User: A binder for this site has to cover exposed hydrophobic side chains on helices that are also crowded with lysines and glutamates. How does it suit both kinds of chemistry? The target is a CipC-like antibiotic response protein from Cytospora, possibly just one domain of it.

Target sequence: MVFGFGESKDARDQVYDGQPHEGHTSHELIGSAAGFEAVRLWEKKQREEGKPVEHSTAKELIAAAAGFEVDKLIETKGLDFVDREKAKHQAKRQAEELYNQQYGEREQFHPDHEGPREFQGY

Starting minibinder, 79 residues: SLEKKFGPHVKELARVLYKLLKKDPELAKQGIKFFIEMMLPYSPEATKLLAKVLKKEYPKHFDEFKKLMDEAEAEVKAQ

Predicted structure:
């Protein structure tokens, strides 16, 4: 199951800004947070310096970023109890769904296209 | 070790960067800059790992990758 922008934003803020504990943390929560953050960071970079990007290229870079974000969270937050591979799978799915929701109706990503409101304020 | 923690994803990234290099070297450099900025606060050695993987997996293109990586690193530091 993947979340929309509002729920994945909440997950991102809970995980990145807090200290997740075993009783409150699942691979779905970590994956949803990492997926949101991967799209957010990739898009921020593209708007600063990017060119139009084919959807397949954007999704591959975002998927790689989602995997990196999971590994970083597990290592920096001490989350070894979380299933790393399930969290990475969830993060990649979540990131792809968020990307498709925002940009999927366009022919490609363009830095001038409106981004999600949920990415503002970071 | 950095390679144990991030190695599989660095290989995945290298494959994507190779596809981008064939399309437009500037896109490949943008991907490299994104990786550096994402990883630099957590592991300053991440760029060296990417170079090691690119040299191993794409030796015929490594000189061009190395040029792009040097440019990307300088541009990130200038920000």
């Amino acid at each position: 199951m993947v979340f929309g922008f509002g729920e994945s934003k909440d997950a991102r803020d809970q995980v990145y800004d807090g200290q997740p504990h075993e009783g409150h943390t699942s691979h779905e929560l970590i994956g949803s947070a990492a997926g949101f953050e991967a799209v957010r960071l990739w898009e921020k970079k593209q708007r600063e310096e990017g060119k139009p990007v084919e959807h397949s290229t954007a999704k591959e870079l975002i998927a790689a970023a989602a995997g990196f974000e999971v590994d970083k969270l597990i290592e920096t937050k001490g989350l070894d109890f979380v299933d790393r591979e399930k969290a990475k799978h969830q993060a990649k799915r979540q990131a792809e769904e968020l990307y498709n929701q925002q940009y999927g109706e366009r022919e490609q990503f363009h830095p001038d296209h409106e981004g999600p409101r949920e990415f503002q304020g970071y | 070790s950095l390679e144990k923690k991030f190695g599989p994803h660095v290989k995945e990234l290298a494959r994507v960067l190779y596809k981008l290099l064939k399309k437009d070297p500037e896109l490949a450099k943008q991907g490299i800059k994104f990786f550096i900025e994402m990883m630099l606060p957590y592991s300053p050695e991440a760029t060296k790992l990417l170079a090691k993987v690119l040299k191993k997996e794409y030796p015929k293109h490594f000189d061009e990758f190395k040029k792009l990586m040097d440019e990307a690193e300088a541009e990130v530091k200038a920000q």

Model: It starts with two helices against the target, placing nonpolar side chains on the hydrophobic patch and charged ones around it. Every structure and outcome here comes from computation, with nothing measured at the bench.

User: What does F35S do to the starting binder?

Model: Predicted affinity is lower. Phe35, in the binder's second helix, rests against target Phe68, whereas serine makes no lasting contact. Binder Val10 loses Phe68 too, suggesting that a small polar residue leaves this region poorly packed.

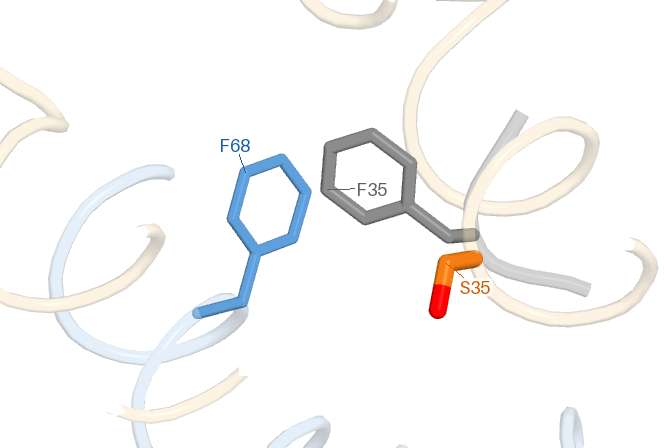
F35S beside target Phe68, with the old side chain gray, the new one orange and target residues blue. Only one of the repeated predictions is pictured each time, with dashes for its possible hydrogen bonds; a bond that most other predictions lack is treated as absent in the text.

User: What about L27T with M38L?

Model: The pair gives higher predicted affinity and becomes the best design so far. Both lie in the second helix. Thr27 hydrogen-bonds to target Lys51, where leucine had no stable contact. Leu38 keeps methionine's packing against target Ala65 and Phe68 and its backbone hydrogen bond to Lys72. This design alone cannot divide the credit.

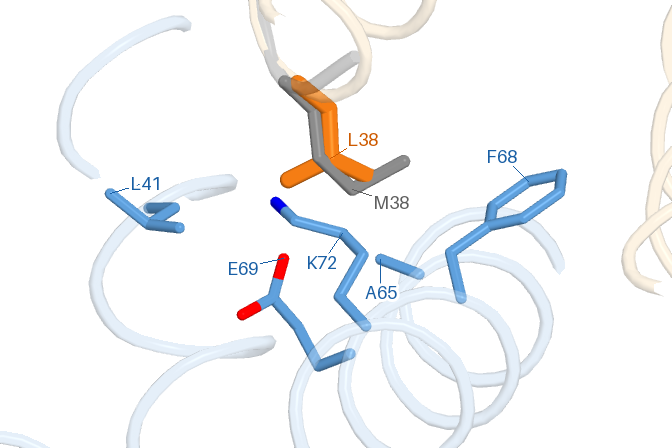
M38L among target Leu41, Ala65, Phe68, Glu69 and Lys72.

User: Suppose we add K33S and L38E.

Model: Predicted affinity comes out lower, so neither is kept. Ser33 hydrogen-bonds to target Lys45 but gives up lysine's salt bridge with Glu49. Glu38 loses target Phe68 and brings a negative charge near Glu69. Either substitution could be costly.

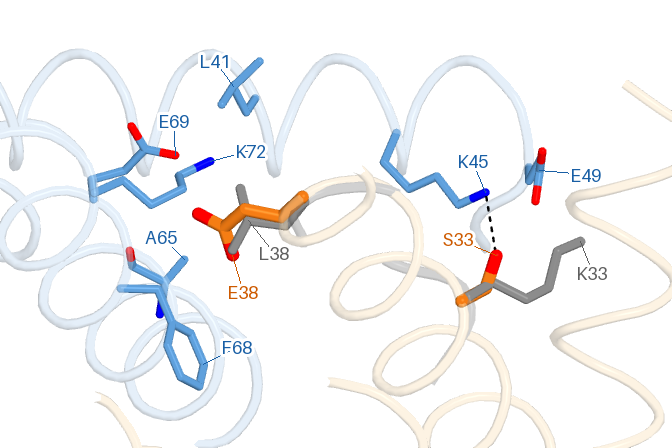
L38E and K33S with target Lys45, Glu49, Ala65, Phe68 and Glu69.

User: And L38M alone, restoring methionine?

Model: That makes predicted affinity far lower. Both side chains touch target Ala65 and Phe68, so their contacts do not explain the gap, though binder Phe6 loses target Lys72. With Thr27 present, leucine is clearly favored, perhaps because its branched, less flexible shape fits better.

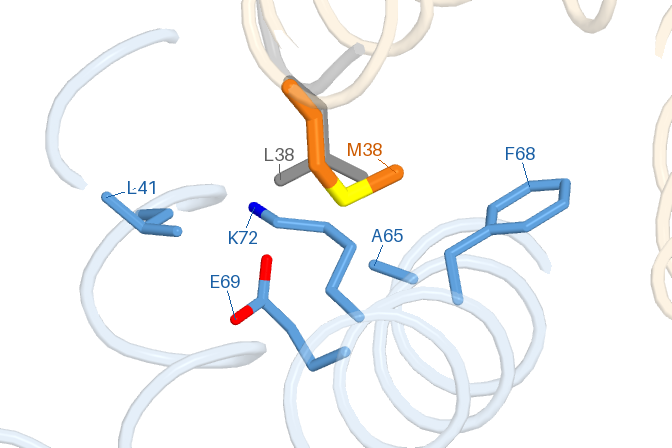
L38M near target Ala65, Phe68 and Lys72.

User: How does F34L fare?

Model: Far lower predicted affinity results. Phe34, in the binder's second helix, spans target Leu41, Trp42, Lys45 and Ala65. Leucine reaches only the first two, and binder Phe6 and Leu38 come away from target Phe68. The broad ring probably fills space that leucine cannot.

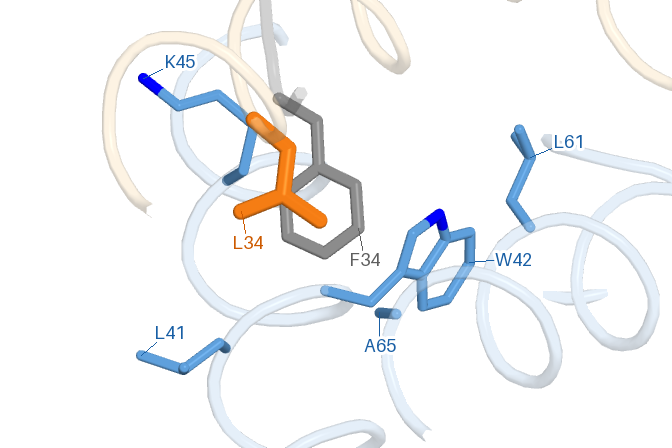
F34L amid target Leu41, Trp42, Lys45, Leu61 and Ala65.

User: What happens with F6L and H9L in the first helix?

Model: Predicted affinity is about the same, and the best design so far stands. Leu6 gives up phenylalanine's contacts with target Phe68, Asp71 and Lys72. Leu9 loses histidine's hydrogen bond to target Lys88 but lies against Phe68 and Asp71, possibly making up for its neighbor.

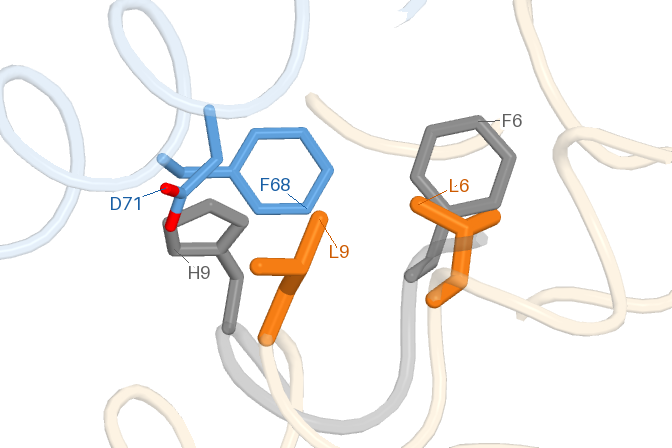
H9L and F6L by target Phe68 and Asp71, with the old binder overlaid on the new pose.

User: And F6M together with F34A?

Model: Here predicted affinity is far lower. Of the target residues their predecessors touched, Met6 retains only Asp71 and Ala34 only Lys45. Leaving target Leu41 and Trp42 without the ring is a plausible cause, given F34L, but the substitutions are not separated here.

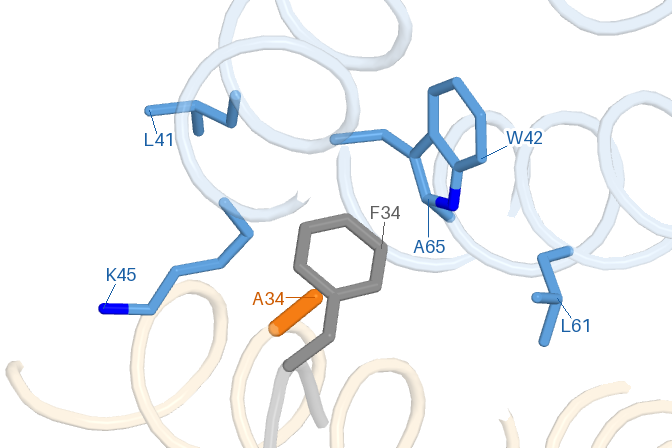
F34A facing target Leu41, Trp42, Lys45, Leu61 and Ala65.

User: What comes of F6Y with T27L?

Model: With these, predicted affinity is much lower. Tyr6 stays on target Phe68 and Asp71 but loses Lys72. Leu27 cannot make threonine's hydrogen bond to target Lys51, and binder Asp24 and Glu26 also lose that lysine. The cost could arise at either site.

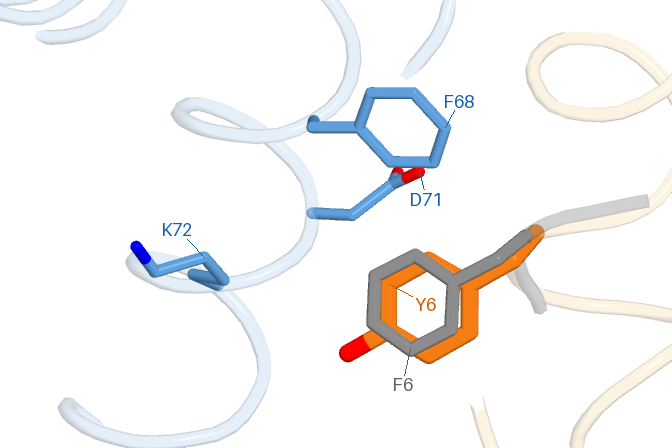
F6Y alongside target Phe68, Asp71 and Lys72.

User: Does F35L change anything?

Model: It leaves predicted affinity essentially unchanged and is not retained. Leu35 gives up target Phe68 and only grazes Leu61. Since serine here was unfavorable, hydrophobic bulk may matter more than the ring's particular contact.

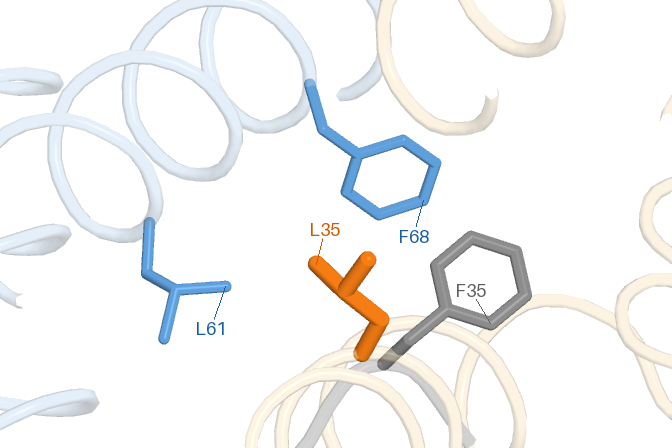
F35L with target Leu61 and Phe68.

User: What about Q30M?

Model: Predicted affinity holds about level, so Gln30 stays in the binder's second helix. Glutamine hydrogen-bonds to target Glu49, while methionine instead leans on Gln46 and Val53. The new packing may roughly offset the lost polar contact.

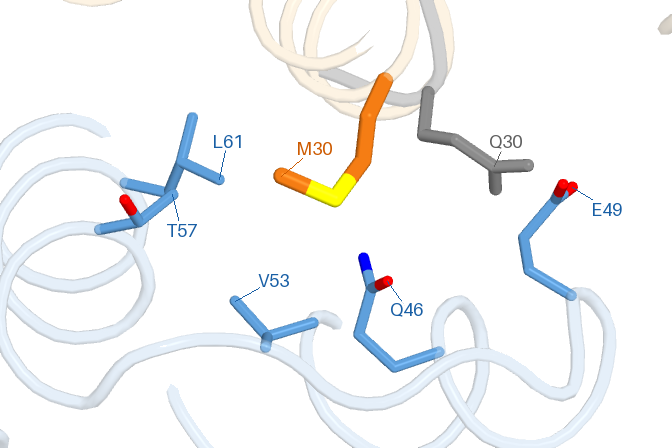
Q30M near target Gln46, Glu49 and Val53.

User: And H9N?

Model: Predicted affinity is higher, making this the best design so far. Like histidine, Asn9 touches target Gly67 and Phe68 and hydrogen-bonds to Lys88. It adds hydrogen bonds to Asp71 and the Gly67 backbone, and binder Leu13 now reaches Phe68. A compact amide, both donor and acceptor, seems well suited to this polar edge. Binder Thr27 loses its bond to target Lys51, so that bond appears dispensable.

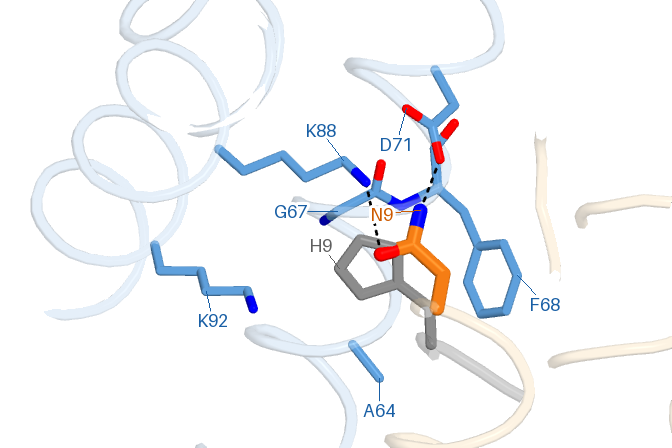
H9N among target Gly67, Phe68, Asp71 and Lys88.

User: Building on that, what do F6Y and Y42V do?

Model: There is no real shift in predicted affinity, and neither carries forward. Tyr6 keeps phenylalanine's contacts with target Phe68, Asp71 and Lys72. Val42, in a binder loop, holds Lys72 but loses Thr76. Tolerance of Tyr6 casts suspicion on T27L in the earlier pair, although the background differs.

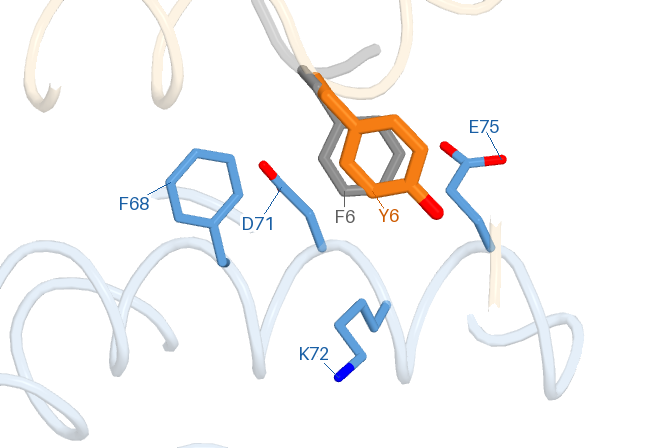
F6Y against target Phe68, Asp71 and Lys72.

User: How about L38N?

Model: Lower predicted affinity follows. Asparagine keeps leucine's contact with target Leu41 and the backbone bond to Lys72, but loses Ala65 and Phe68. A polar amide probably covers that nonpolar surface poorly.

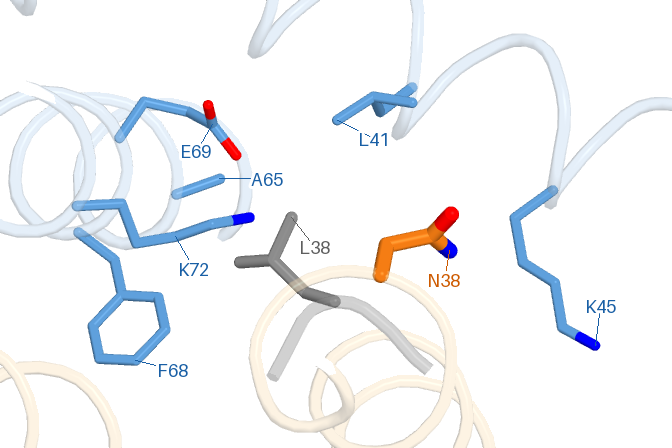
L38N with target Leu41, Ala65, Phe68 and Lys72.

User: What does F6M do by itself?

Model: Predicted affinity stays much the same, so Phe6 remains. Methionine still touches target Asp71 and Lys72 while losing Phe68. The ring seems optional here, which points toward F34A as the costly half of that earlier pair.

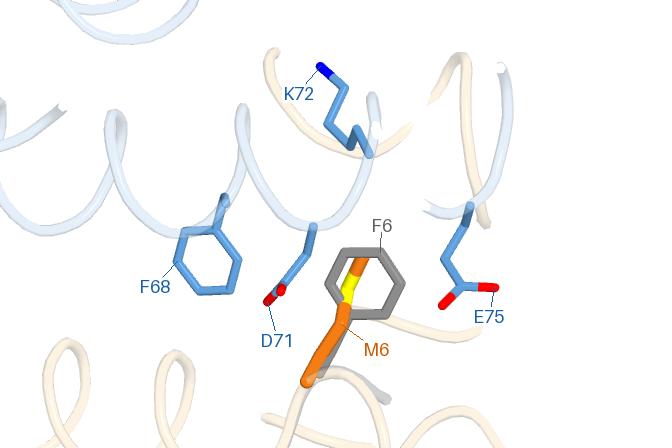
F6M near target Phe68, Asp71 and Lys72.

User: And K19R with Y42N?

Model: Together they leave predicted affinity about where it was, and both are set aside. Arg19, in the first helix, preserves lysine's salt bridge with target Glu60 and adds packing against it. Asn42 loses tyrosine's contacts with target Lys72 and Thr76. Both may be tolerated, or their effects may cancel.

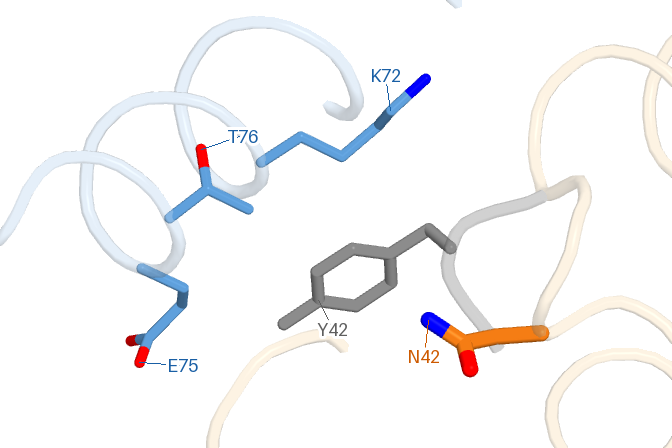
Y42N beside target Lys72, Glu75 and Thr76.

User: What about V10M with L40R?

Model: Predicted affinity is higher, and both are kept. Met10, in the first helix, lies against target Phe68 as valine did. Loop position 40 has no persistent target contact as either leucine or arginine. Binder Lys23 gains a hydrogen bond to target Thr57. Methionine might fit more closely, or arginine might suit an exposed loop, but the contacts do not settle which helps.

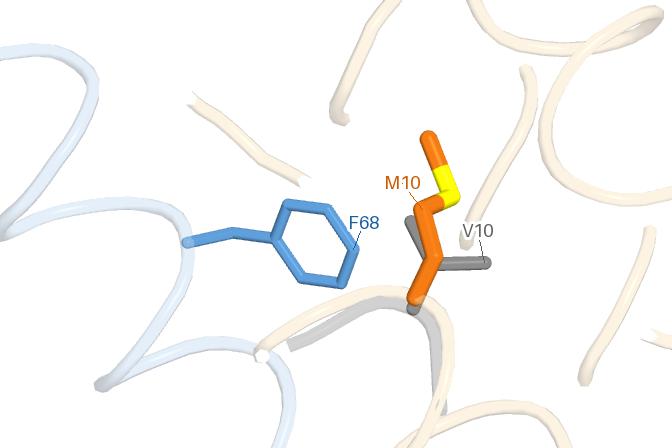
V10M next to target Phe68.

User: Which design is best overall?

Model: That one, carrying H9N, V10M, L27T, M38L and L40R. Its predicted affinity is far higher than the starting binder's, and its interface is modelled with confidence.

Final sequence: SLEKKFGPNMKELARVLYKLLKKDPETAKQGIKFFIELMRPYSPEATKLLAKVLKKEYPKHFDEFKKLMDEAEAEVKAQ

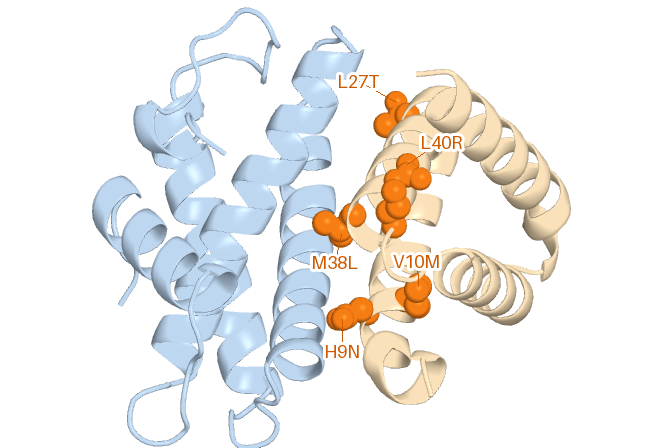
The final complex, with the target pale blue, the binder pale orange and side chains that differ from the start as orange spheres.

User: So what does this target want from a binder?

Model: The predictions favor a well-filled hydrophobic center. Binder Phe34 covers target Leu41, Trp42, Leu61 and Ala65, while Leu38 sits on Ala65 and Phe68. Binder positions 6, 10, 13, 35 and 39 also gather around Phe68. Position 35 accepts phenylalanine or leucine, and position 6 accepts phenylalanine or methionine.

At the edge, they favor asparagine at binder position 9, bonding to target Gly67, Asp71 and Lys88. Threonine at 27 is worth retaining, though it was never varied alone. Complementary charges line the rim, with binder Lys5, Glu12, Lys19, Lys23, Lys33 and Glu37 pairing with target Glu75, Lys92, Glu60, Glu54, Glu49 and Lys45, respectively. Their individual worth is untested. Binder positions 30 and 42 appear more forgiving.

The predictions argue against shrinking Phe34, putting serine at 35, or replacing Leu38 with methionine or a polar side chain.